# Substitutions in a minibinder against a bacterial BON domain-containing protein

The target is a bacterial BON domain-containing protein.

Target sequence: MAIITISREMGSSGIPIAHKAAEKLGYTLINGESILKEAVNSGLSPEAIEKADEKPPAFIEREDQEIEADLHKIELIILEAALKGNVIIYGRGGQDLLRDVASVFRVRIIAPFELRVERWAEREWLDPDLARKLVRRSDQQRAGFIKYYFDRDWEDPLGYDLVINTERLTEDTAVKLICEGVRDSYLREQQSSKTQILNDLILRKRVEIGLLTAPGVEDVNVDVSVSDGIVTLHGTAHSEAERREMIKIAGSCPGATDVVDRLRVIEYRTLPDEH

Starting binder sequence: MPRLTPSQKRRRFLRAIRRFAEREGLSEEVLRFLVRFFYFFPGDDDVELVAVRPYPDMLEDTGVTPDEISLEAFVDIASDLQDELDEFYENESN

In silico complex, binder last:
Amino acid sequence: MAIITISREMGSSGIPIAHKAAEKLGYTLINGESILKEAVNSGLSPEAIEKADEKPPAFIEREDQEIEADLHKIELIILEAALKGNVIIYGRGGQDLLRDVASVFRVRIIAPFELRVERWAEREWLDPDLARKLVRRSDQQRAGFIKYYFDRDWEDPLGYDLVINTERLTEDTAVKLICEGVRDSYLREQQSSKTQILNDLILRKRVEIGLLTAPGVEDVNVDVSVSDGIVTLHGTAHSEAERREMIKIAGSCPGATDVVDRLRVIEYRTLPDEH
Amino acid sequence: MPRLTPSQKRRRFLRAIRRFAEREGLSEEVLRFLVRFFYFFPGDDDVELVAVRPYPDMLEDTGVTPDEISLEAFVDIASDLQDELDEFYENESN
Repeated sequence: MAIITISREMGSSGIPIAHKAAEKLGYTLINGESILKEAVNSGLSPEAIEKADEKPPAFIEREDQEIEADLHKIELIILEAALKGNVIIYGRGGQDLLRDVASVFRVRIIAPFELRVERWAEREWLDPDLARKLVRRSDQQRAGFIKYYFDRDWEDPLGYDLVINTERLTEDTAVKLICEGVRDSYLREQQSSKTQILNDLILRKRVEIGLLTAPGVEDVNVDVSVSDGIVTLHGTAHSEAERREMIKIAGSCPGATDVVDRLRVIEYRTLPDEH
Repeated sequence: MPRLTPSQKRRRFLRAIRRFAEREGLSEEVLRFLVRFFYFFPGDDDVELVAVRPYPDMLEDTGVTPDEISLEAFVDIASDLQDELDEFYENESN
């Protein structure tokens, strides 16, 4: 059950290559549209927002926790697709989100900047100066995102197993290289270990979502780690009751075998008058 | 040493976009859309592609319709936010 991640520079032909590779392999393609559609189906609805009218500042912090939970729910969709396997994860920092999964085949697709500008302008019927601005911004935004969240250099070739420059290589050749590379015997040998790592990543996300969405847990300042189904909670709680609720939430998530409590209670925040 | 936890990083990102949305007078629905878009779609099917390719399900969930915001206005808002996020990532990485 193979996993491919494709990172690409805007205008490098990554989109058609990803589609053709998915079709040829019979793999599911996970992209922005499919992720967003699944997130909507799993309950990211306007109804939760309608309750927000004319609410105090504490409610504003609750809205932020719900939005933060949305980010974890979207990452959970990617992780669950990876667990199913036979998948191409297109963009989204997939190569870094799954960095500990040794069976992942990590592909990067590049081309020279001016060629990418030209290709993008033609594809999208854009003024060349606008296209240049968008391509430059895309590169900067992706590099910034990966650096900020993963402490990785998005352009570092050592973060990938295959780098394809489409300046002089055809899309069909790129697809052939991806289809051959995913059959590597070392990657196949690592496939048996992916389930536990992915189950731990999934459990971490479920605990994070549970803490952010629980009615009795406010202003969450807790980091979650998971190893072999053992959940560790690091951070603070505002009362002993809140601490016990956090531990209960973590322990009730499917796959949790134990909870390690590294929480501190900071009671001076028990006054309900500010924020 | 400014080492942020993953939770602290996500919250600083969200608050940066919230501050932008407040300055621009954007609704909570538009804020939620921008946060999801710029967290998971940086440079993948750009804001122009979102506005050119009709994604009614995406817009319906936010309460924003193509009739409420023109393509040009949406591109301008997203471009301004992208400029601010470039500065955010640079400052937070130092």

All structures here are computed, and the effects on binding are predictions that no experiment has tested.

## 1. K9F and L49Y

With K9F in helix 1 and L49Y in helix 3, the binder is predicted to bind more weakly than the starting design. Neither version can be placed reliably on the target, so contacts cannot explain the difference. The starting design remains the current lead.

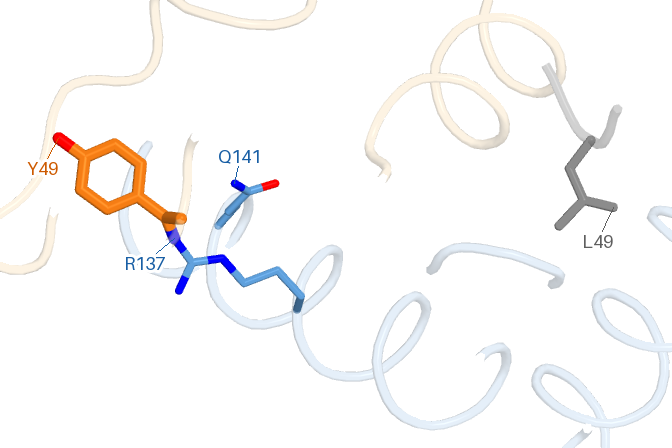
L49Y near target R137 and Q141, with the old binder overlaid on the new pose, the old side chain in gray, the new one in orange and target residues in blue. Each close-up shows one of several predicted models, with close polar atoms joined by dashes; the text counts only contacts that most of the models share.

## 2. Y89V

Computed binding goes down with Y89V in helix 4. Valine is smaller than tyrosine and less suited to a helix, but the binding mode is still uncertain, so either explanation is speculative. Y89 is kept.

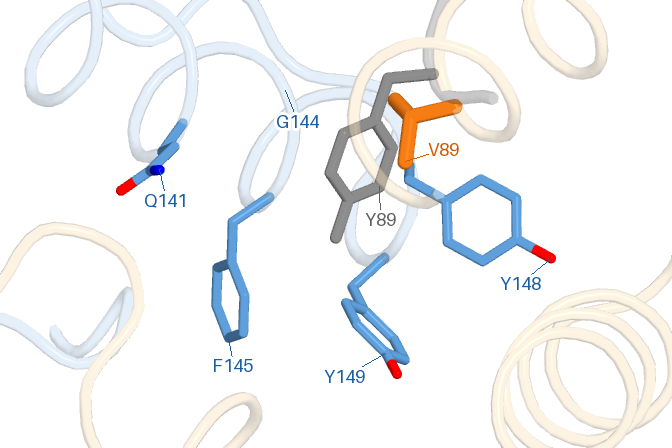
Y89V with target G144, F145, Y148 and Y149.

## 3. G43E and D46M

The loop substitutions G43E and D46M leave predicted binding about the same. They replace a flexible glycine, relocate a negative charge and add a nonpolar side chain, but there is no dependable pose in which to interpret this. Neither is carried forward.

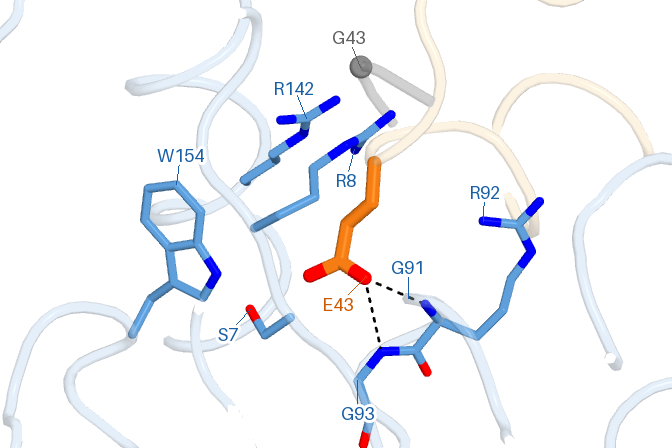
G43E with target R8, R92 and R142.

## 4. P54S and D61L

Together, P54S and D61L in helix 3 are predicted to boost binding greatly. The binder now takes up a well-defined position, with its L61 resting against target V40 and its S54 grazing target L36.

Removing proline may let the helix form more regularly, while leucine is a more natural partner for valine than a charged aspartate is. Since the substitutions arrive together, neither can take the credit alone. This design becomes the current lead.

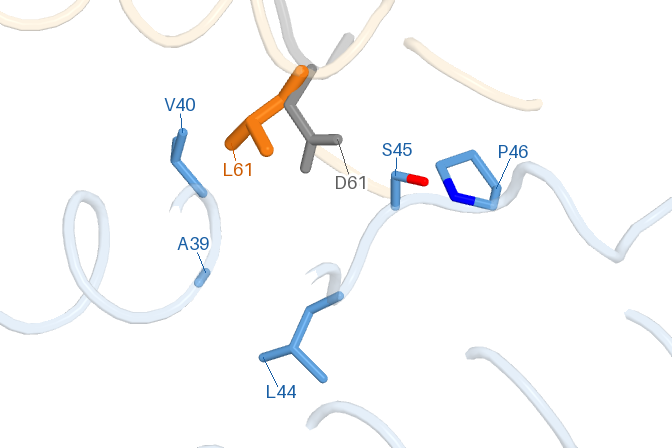
D61L with target V40, L44 and P46.

## 5. F38Q and D83W

The design with F38Q in helix 2 and D83W in helix 4 comes out behind the current lead in the prediction. Binder F38 makes a backbone hydrogen bond to target R92, whereas Q38 has no consistent partner. Binder W83 lies against target R137 but cannot reproduce the salt bridge that D83 makes with it.

Either loss could matter, as could the accompanying rearrangement of helix 1 contacts around target E68. Both substitutions are dropped.

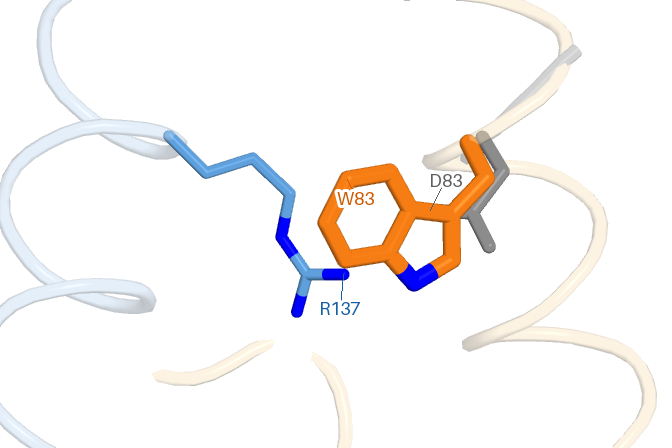
D83W with target R137.

## 6. K9V and R10S

K9V and R10S, both in helix 1, are expected to hurt binding badly. Binder V9 keeps a backbone hydrogen bond to target Y148 and still sits against Y148 and Y149, but lacks the lysine's hydrogen bond to the Y148 backbone.

Binder R10 lies along target L71 and H72 and pairs with E75, while S10 only brushes the surface. Shortening it removes a possible repulsion from target K205, and binder Y39 gains some packing, but these apparently fail to offset what the pair gives up. K9 and R10 stay.

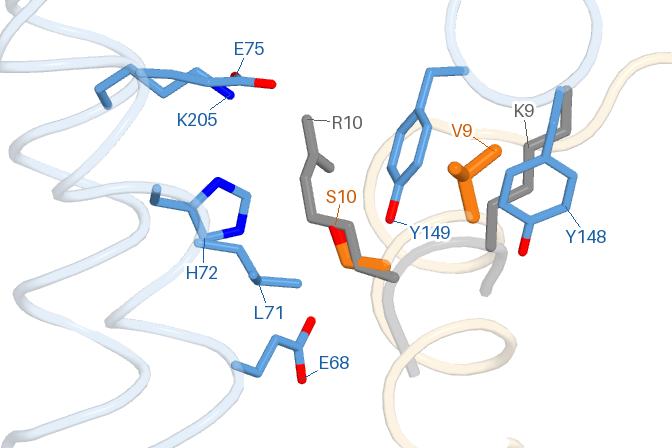
R10S and K9V with target L71, H72, E75, Y148, Y149 and K205.

## 7. R18N and D45N

Computed binding goes down sharply with R18N in helix 1 and D45N in a loop. The salt bridge from binder R18 to target D64 becomes a hydrogen bond from a neutral asparagine. Binder D45 rests on target W120, whereas N45 makes only a glancing contact with target I15.

Helix 1 also gains and loses contacts elsewhere. The missing charge pair is a plausible cause, though the loop substitution may contribute. The current lead is unchanged.

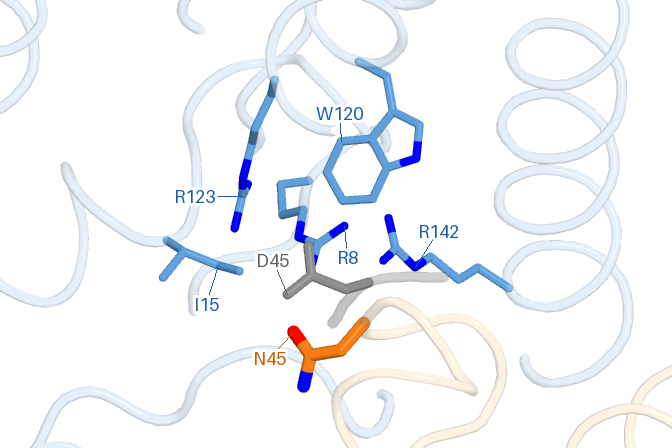
D45N with target R8, I15 and W120.

## 8. L14I

L14I alone is predicted to make the binder bind more tightly. In helix 1, leucine already contacts target D64, I67 and E68. Isoleucine keeps these and also reaches target L71, while binder R10 settles against target E68.

The two side chains are isomers, so the gain probably reflects shape: branching closer to the backbone seems to fit this stretch of target helix better. L14I joins the current lead.

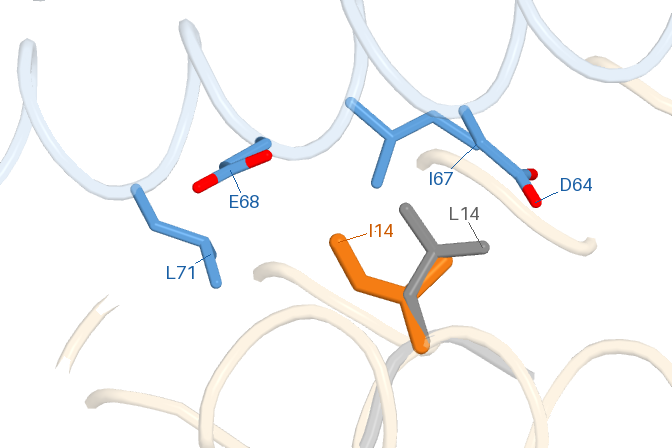
L14I with target D64, I67, E68 and L71.

## 9. R3K and D86I

Combining R3K near the N-terminus with D86I in helix 4 is expected to help. Binder position 3 forms a salt bridge with target D151 either way. Binder D86 hardly meets target R137 and Q141, but I86 nestles against both and against Q140. Binder Q82 also gains a hydrogen bond to target R137.

Arginine and glutamine have hydrocarbon stems that can support a nonpolar neighbor. That makes I86 the likelier contributor, although it is not tested alone. Both substitutions are carried forward.

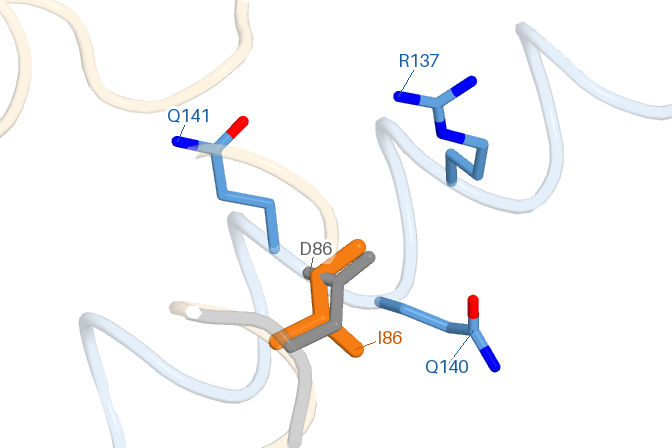
D86I with target R137, Q140 and Q141.

## 10. Y39L

Y39L in helix 2 is predicted to diminish binding. The binder's tyrosine fits against target L71, E75 and Y149 and hydrogen bonds to E75. Leucine offers only a backbone hydrogen bond to target R92.

New contacts from binder R36, D44 and D46 seem insufficient to compensate. The site appears to suit an aromatic ring with a polar tip, and Y39 is retained.

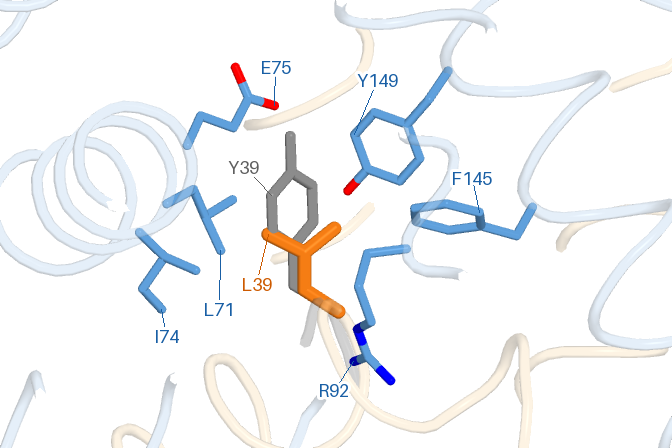
Y39L with target L71, E75, R92 and Y149.

## 11. P42Q

With P42Q, the design comes out roughly level in the prediction. The binder's loop proline leans on target R92, while glutamine skims target R8, G32 and R92. The looser contact has no clear cost, suggesting that this packing contributes little. The current lead keeps P42.

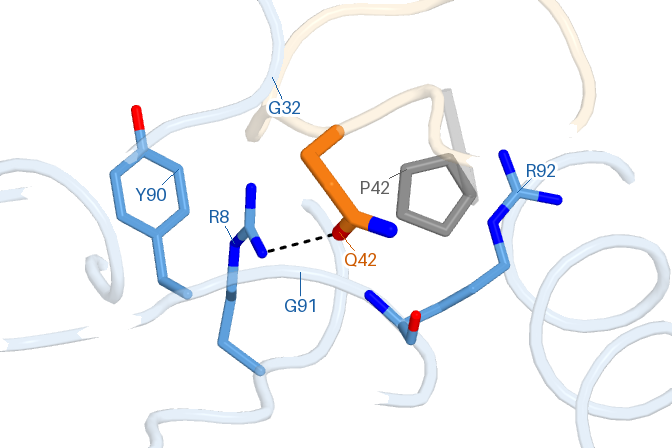
P42Q with target R8, G32 and R92, the old binder overlaid on the new pose.

## 12. Y39I and I86Q

A design carrying Y39I and I86Q is predicted to bind much more weakly. Binder I39 loses the tyrosine's packing and hydrogen bond and just reaches target F145. Binder Q86 still contacts target Q140 but lets go of R137 and Q141. Other contacts shift too, and binder R10 loses its salt bridge to target E75.

The result agrees with design 10 in suggesting that aliphatic residues replace Y39 poorly, but the share due to I86Q is unknown. Neither substitution is kept.

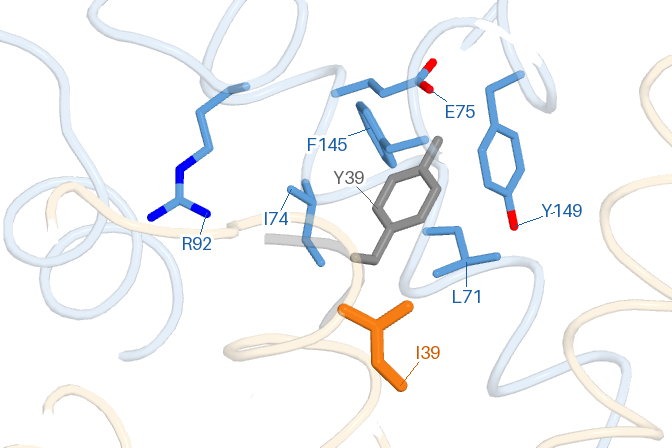
Y39I with target L71, E75, F145 and Y149.

## 13. D57L and E90L

Computed binding hardly moves with D57L in helix 3 and E90L in helix 4. Binder L57 gains packing against target L36 and K37, where D57 has no steady contact. Binder position 90 loses its faint contact with target Q140, and binder Q82 loses its hydrogen bond to target R137. These changes may cancel, or each may be minor. The current lead stands.

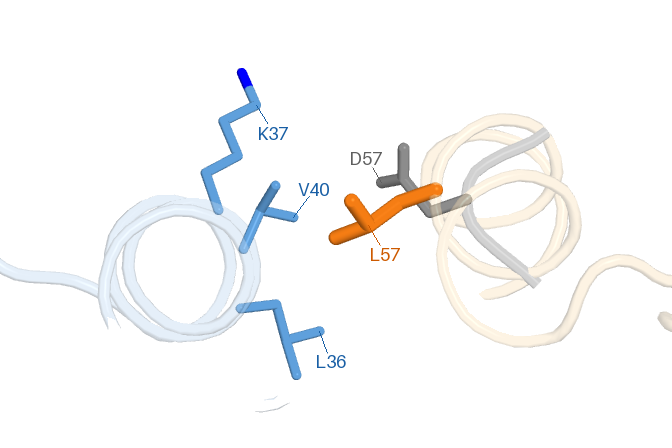
D57L with target L36, K37 and V40.

## 14. E90V

E90V is expected to make little difference. Like leucine in the previous design, valine gives up the light touch on target Q140 and finds no lasting partner. Binder position 90 therefore looks peripheral, and E90 stays.

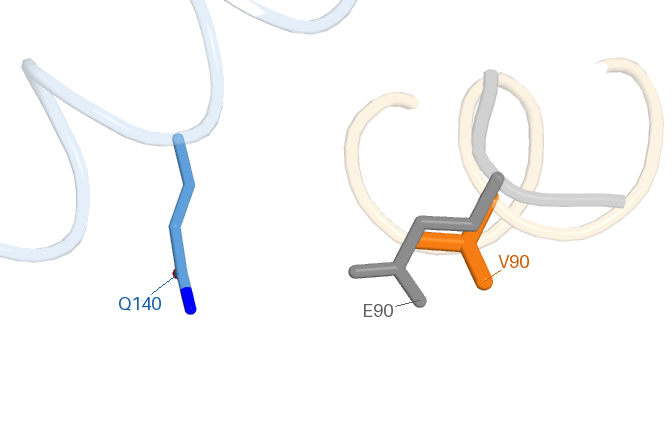
E90V with target Q140.

## 15. F40I

F40I in helix 2 comes out ahead in the prediction. Binder F40 packs only against target I35, while I40 fits among G32, I35, L36 and I74. The smaller, branched side chain may sit more snugly in this nonpolar patch than a flat ring can.

Binder Y39 also gains a hydrogen bond to target R92. Binder R10 switches its salt bridge from target E75 to E68 and hydrogen bonds to H72. F40I is carried forward.

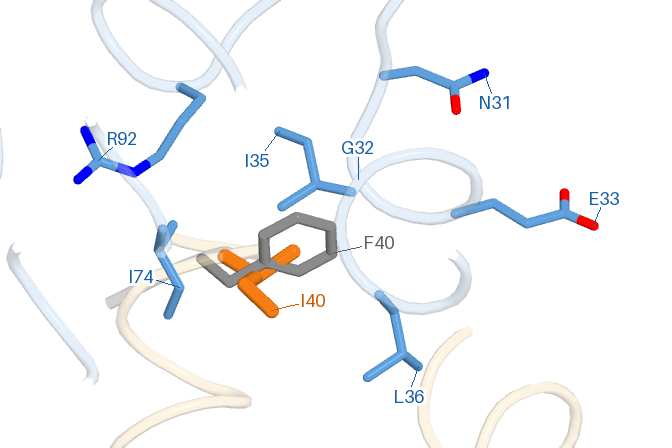
F40I with target G32, I35, L36 and I74.

## What the predictions favor for this target

Design 15 ranks highest, carrying R3K, L14I, F40I, P54S, D61L and D86I. It has a confidently modeled interface and is predicted to bind far more tightly than the starting design.

Final binder sequence: MPKLTPSQKRRRFIRAIRRFAEREGLSEEVLRFLVRFFYIFPGDDDVELVAVRSYPDMLELTGVTPDEISLEAFVDIASDLQDELIEFYENESN

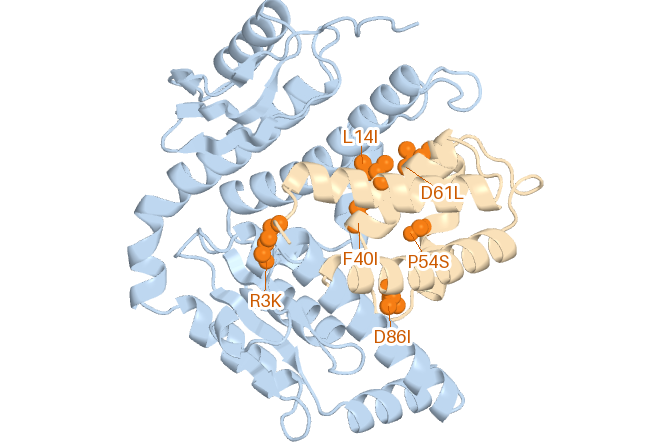
The final complex, with the target in pale blue, the binder in pale orange and side chains that differ from the start as orange spheres.

The predictions favor aliphatic side chains at several binder positions. Isoleucine is supported by single substitutions at 14, against target I67 and L71, and at 40, against target I35, L36 and I74. Binder L61 on target V40, binder I86 on the target's R137, Q140 and Q141, and serine in place of proline at 54 have support only from paired substitutions.

At binder position 39, the preference is for tyrosine, which combines broad packing with a hydrogen bond to target E75. Long, basic side chains appear to suit helix 1, where R10 and R18 meet the acidic target residues E68 and D64, and K9 reaches the backbone of target Y148. Binder D83 supplies the opposite charge for target R137.

The predictions argue against leucine or isoleucine at 39 and, less directly, against trading those charged residues for neutral ones. Binder positions 42 and 90 tolerate the substitutions tried, with no predicted gain.